The target is a ribonuclease H-like domain-containing protein from Methanothermobacter.

Target sequence: MILTGMAWIEDCKIHVRQRLAPEPSMEAAVLEIFHHIPPDSVLVTFNGASFDIPYIRRRSVFHNLSNRLEQCHVDLYHVSRRLWGCSLPDCKLCTVESHILGVERDLDIPGAYVPDYYHTYLSTGNPGPLVPVVEHNREDIINMALLLSHINSGSTD

Starting minibinder: MSRDPYEFTVPGPSGRPARLRFSPRSRVLRAAVVEPELSRTPEGVWELRWRFDLRALRRAARQ

None of these binders has been made or assayed; the structures and binding effects are all predictions.

The first mutant, R25K, is predicted to leave binding unchanged. In this binder loop, lysine keeps arginine's salt bridge to target E135, its packing on E135 and E139, and its backbone hydrogen bond with D106. Added hydrogen bonds to target D106, L107 and E139 bring no evident gain, and the starting design remains the incumbent.

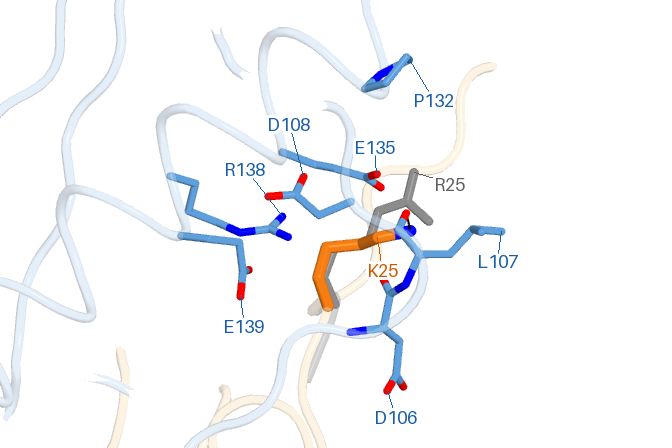
R25K near target D106, L107, E135 and E139, with the old side chain gray, the new one orange and target residues blue. These views use one predicted model apiece and draw its polar contacts as dashes; the description keeps to bonds found in a majority of the models.

L20N, in the binder's second strand, also makes no real difference to predicted binding. Asparagine lies against target P127 and V131, as leucine does. Binder F8 moves onto that patch while F22 loses V131, so repacking may offset the more polar side chain. Leucine stays.

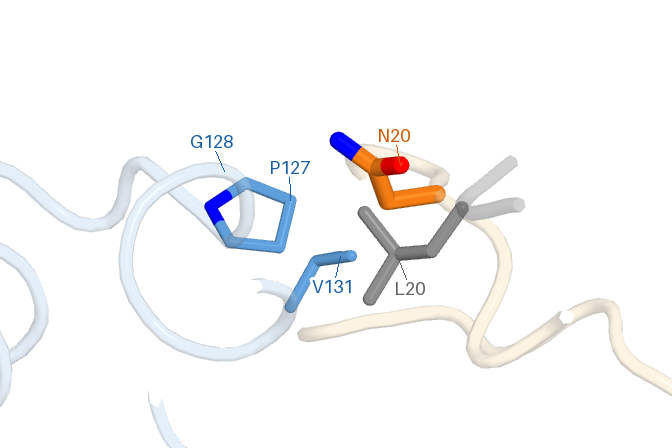
L20N with target P127, G128 and V131.

E43Y is predicted to weaken binding. The binder's loop glutamate only grazes target M26, and tyrosine does little more, brushing M26 and A29. Elsewhere, binder V28 loses target V103, but these contacts offer no clear explanation.

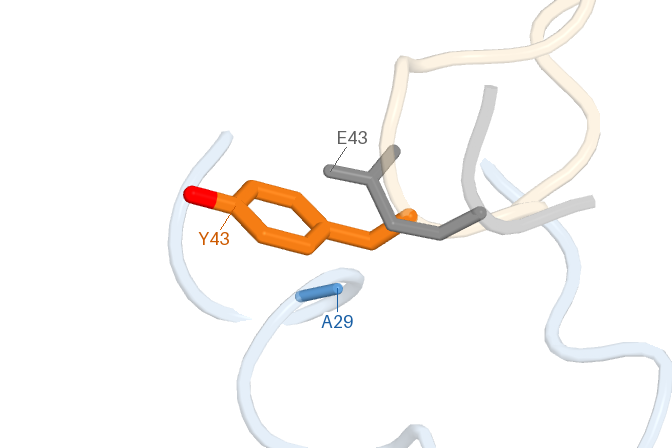
E43Y beside target A29.

With T41I, in the third strand, the binder is predicted to bind about as well as before. Isoleucine rests against target R19, which threonine hardly reaches. Binder R55 gains target C12 while binder R49 slips off target R17, and the exchange is not enough to displace the incumbent.

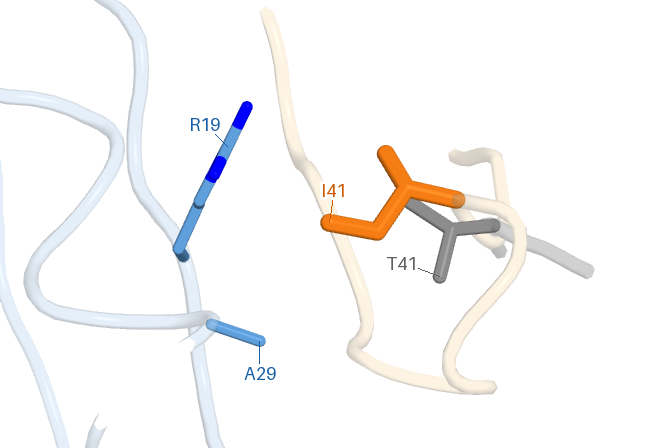
T41I with target R19 and A29.

R30I+L48M+R51Y is predicted to bind far worse. Isoleucine in the binder's first helix gives up the salt bridge to target D106. In the fourth strand, which pairs with a target strand, methionine keeps the backbone bond to target Q18 and adds V134, while tyrosine takes over arginine's packing on target H15. The lost salt bridge is a plausible cost, but the blame cannot be divided from this mutant alone.

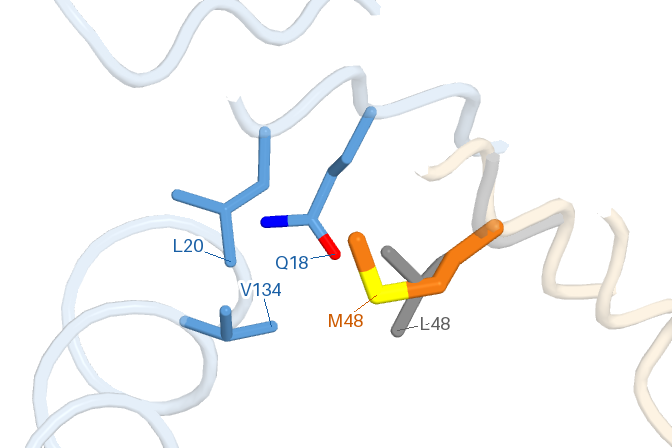
The L48M substitution with target Q18, L20 and V134.

P13R is predicted to strengthen binding. The binder's loop proline lies on target G125 and N126. Arginine reaches further, packing along target Y121, L122 and G125, hydrogen bonding to the L122 backbone and forming a salt bridge with E23. The site probably suits a long aliphatic stem with a positive tip. This mutant becomes the incumbent, and subsequent substitutions are made on it.

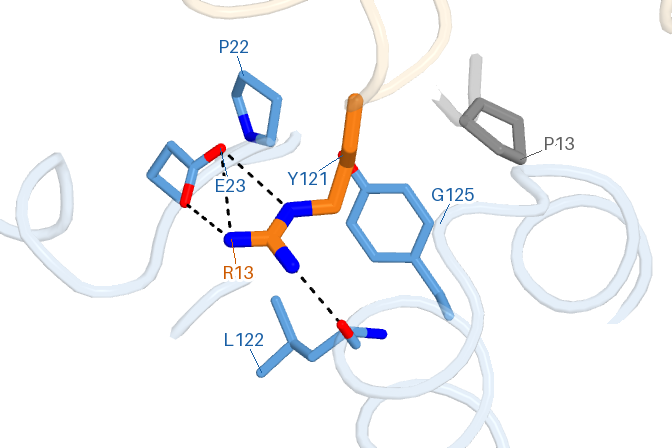
P13R with target E23, Y121, L122 and G125, the old binder superposed on the new pose.

R25L has little effect on predicted binding and is not kept. Leucine forfeits the salt bridge to target E135, but retains the backbone bonds to D106 and E139 and packs on D108, E135 and E139. Since lysine is tolerated too, backbone placement and packing seem to matter more here than charge.

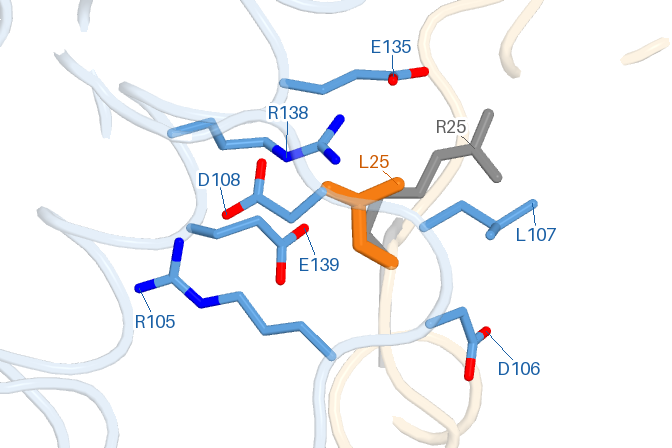
R25L among target D106, D108, E135 and E139.

The R13T mutant is predicted to bind worse. Threonine hydrogen bonds to the backbone of target G125, but loses the E23 salt bridge and the packing along Y121 and L122. Like proline, it is presumably too short, and it has no charge to offer E23.

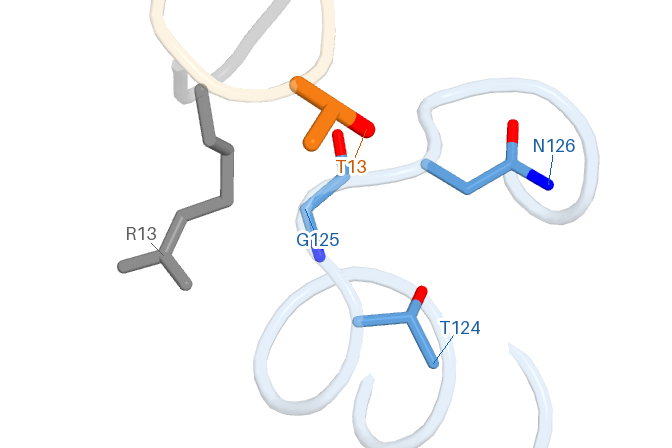
R13T with target T124, G125 and N126, the old binder superposed on the new pose.

S23R weakens predicted binding as well. The binder's loop backbone at serine hydrogen bonds to target E135 and R138, whereas the arginine mutant only skims them. Nearby, binder R25 loses its backbone bonds to target D106 and E139, suggesting that the loop is unseated in this design.

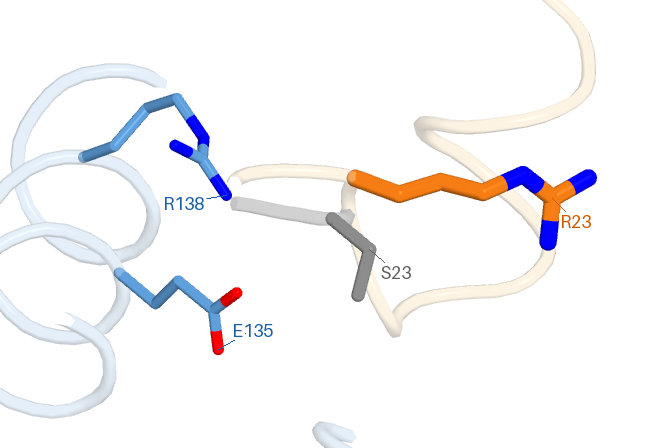
S23R with target E135 and R138.

L48K+F52W+D53F is predicted to weaken binding severely. All three lie in the binder's fourth strand, where L48 packs on target V134, F52 sits on V16 and I142, and D53 hardly meets C12 and K13. The mutant cannot be placed reliably on the target, so its contacts are unknown. A charge against V134 or an oversized ring at 52 could disturb the strand pairing, though neither is isolated.

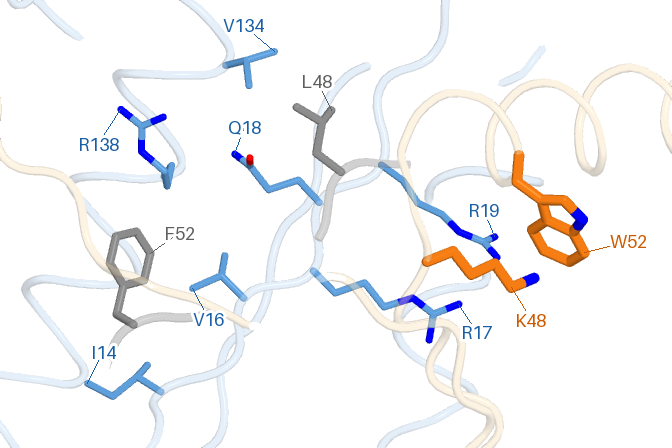
F52W and L48K near target V16, Q18, V134 and R138, the mutant superposed on the earlier design's pose.

F22R, too, is predicted to bind much worse. The binder's loop phenylalanine covers target V131 and V134; arginine leaves both and merely brushes D106. Binder R13 also loses its salt bridge to target E23, and binder L20 comes off target P127. The ring probably serves as a hydrophobic anchor that positions its neighbours.

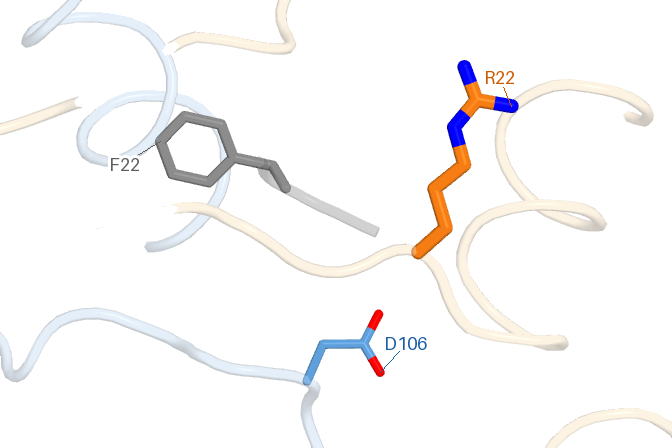
F22R with target D106, the old binder superposed on the new pose.

L48M on its own is predicted to weaken binding. Methionine keeps leucine's backbone bond to target Q18 and its packing on V134, so the contacts do not account for the loss. Branched, less flexible leucine may simply fit better. This substitution may also have contributed to the drop with R30I+L48M+R51Y.

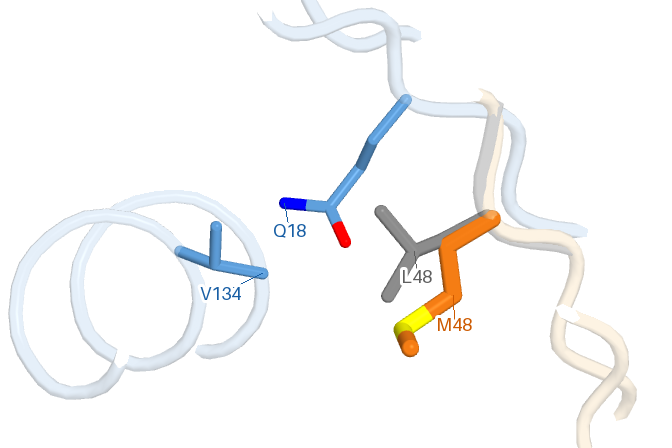
L48M with target Q18 and V134.

For L29M, in the binder's first helix, predicted binding is essentially level with the incumbent's. Either side chain packs on target I142, so the swap appears conservative, and it is not adopted.

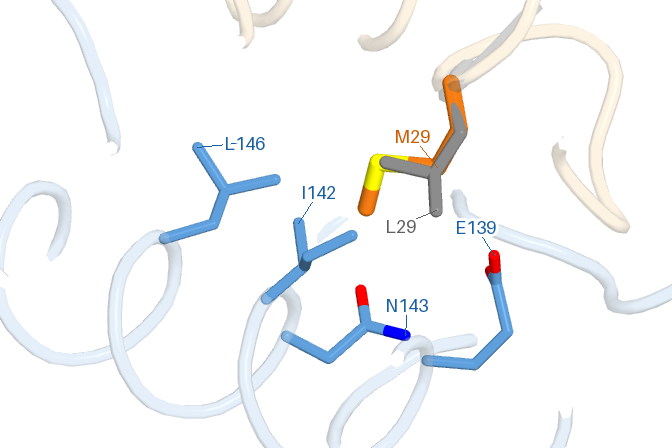
L29M with target E139, I142, N143 and L146.

F22G+F52L+D53L is predicted to bind far worse. Glycine leaves target V131 and V134 without their aromatic partner. Leucine at binder position 52 keeps the backbone bond to target I14 and the packing on I142, but trades V16 for I14, while leucine at 53 gains target K13. Binder L20, R25 and L48 also lose contacts. Removing the ring at 22 is a likely contributor, given F22R, but the other substitutions may share the cost.

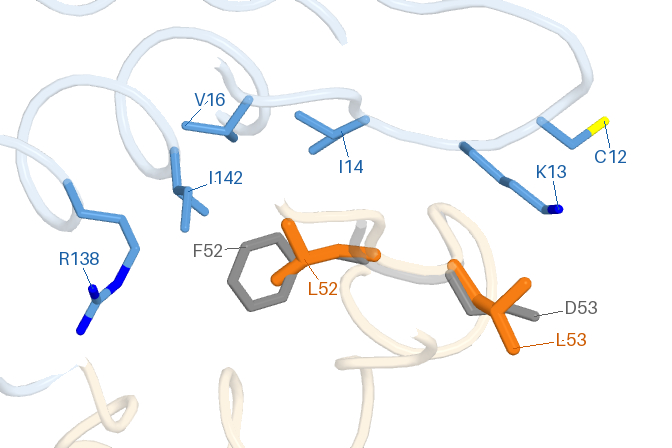
F52L and D53L with target K13, I14, V16 and I142.

P24Y is predicted to weaken binding. Proline makes only glancing contact with target R138 and E139, and tyrosine actually adds packing on R138, so the contacts do not explain the result. Tyrosine may sit poorly in this closely hydrogen-bonded binder loop.

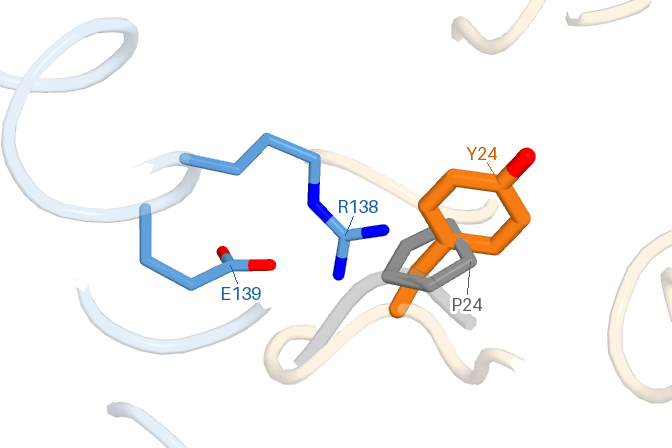
P24Y with target R138 and E139.

L20E brings a large drop in predicted binding. Glutamate still lies on target P127 and V131, but binder R13 loses its salt bridge to target E23, and binder V45 shifts from target A29 and V30 toward P22. Because neutral asparagine was tolerated, the likely problem is a negative charge against this nonpolar patch.

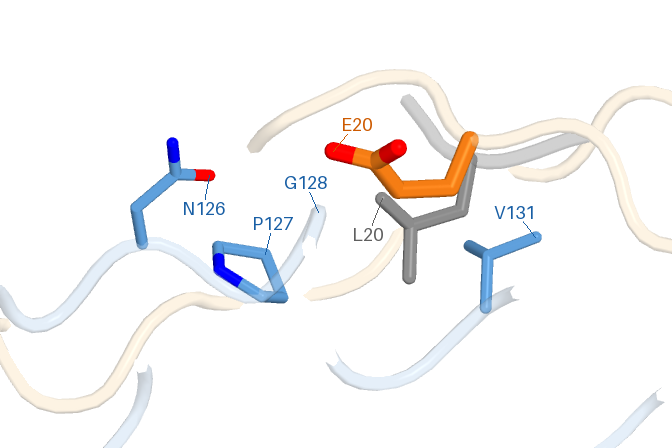
L20E with target N126, P127, G128 and V131.

L29A+R40V+A61L is predicted to bind better. Alanine in the binder's first helix gives up target I142 and just reaches E139. Position 40, in the third strand, has no consistent target contact as either residue, and leucine at 61, in the second helix, only brushes target L101 and V103. Binder L54 gains target K13 while binder V28 loses V103. These contacts hardly explain the gain, and no single substitution can be credited. All three are carried into the new incumbent.

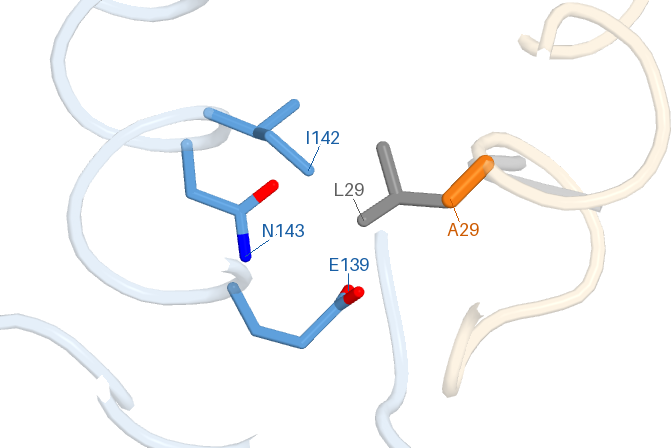
The L29A substitution with target E139, I142 and N143.

S23R+P24L+R25L leaves predicted binding about the same and is not adopted. Arginine at binder position 23 now keeps the backbone bonds to target E135 and R138, and forms a salt bridge with E135 just as leucine at 25 gives one up. Leucine at 24 packs on target R138. The cost of S23R alone therefore seems to depend on context, perhaps including whether a second arginine sits at 25.

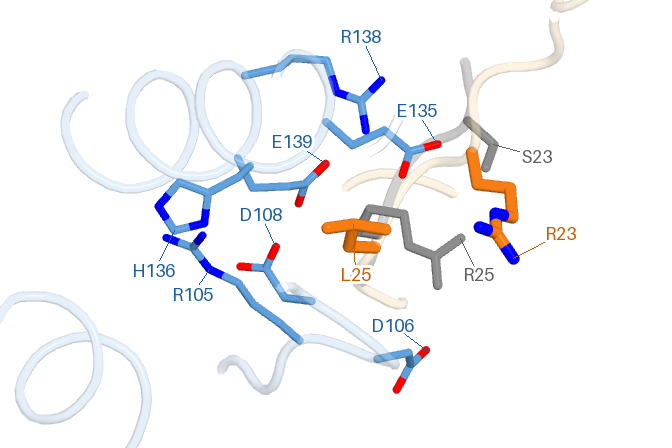
R25L and S23R with target D106, D108, E135, R138 and E139.

The best design overall is P13R+L29A+R40V+A61L, which is predicted to bind better than the start and has a confidently modelled interface.

Final sequence: MSRDPYEFTVPGRSGRPARLRFSPRSRVARAAVVEPELSVTPEGVWELRWRFDLRALRRALRQ

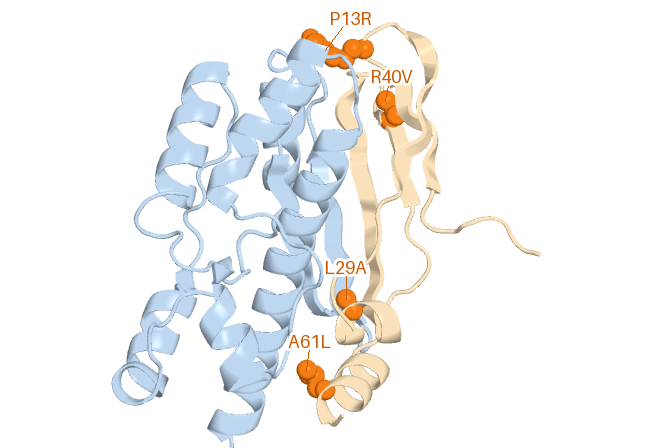
The final complex, with the target pale blue, the binder pale orange and the side chains changed from the start as orange spheres.

The predictions favor a binder whose fourth strand pairs with the target's I14 to L20 strand, with leucine at binder position 48 against target V134. In the favored design, binder W46, W50 and F52 add aromatic packing, L54 and L57 cover target I14, and E47 and R30 form salt bridges with target R17/R19 and D106 respectively, although none of these was varied alone. Binder position 13 does best with arginine, reaching across target Y121 and L122 to E23. Position 22 favors phenylalanine on target V131 and V134, and position 20 an uncharged side chain on target P127 and V131. The binder's 23 to 25 loop should keep its backbone bonds to target D106, E135, R138 and E139, while the side chain at 25 can be basic or aliphatic.

The predictions argue against charge at binder positions 20 or 22, a short residue at 13, methionine at 48, tyrosine at 24 or 43, S23R by itself, and the tested multiple substitutions involving the pairing strand.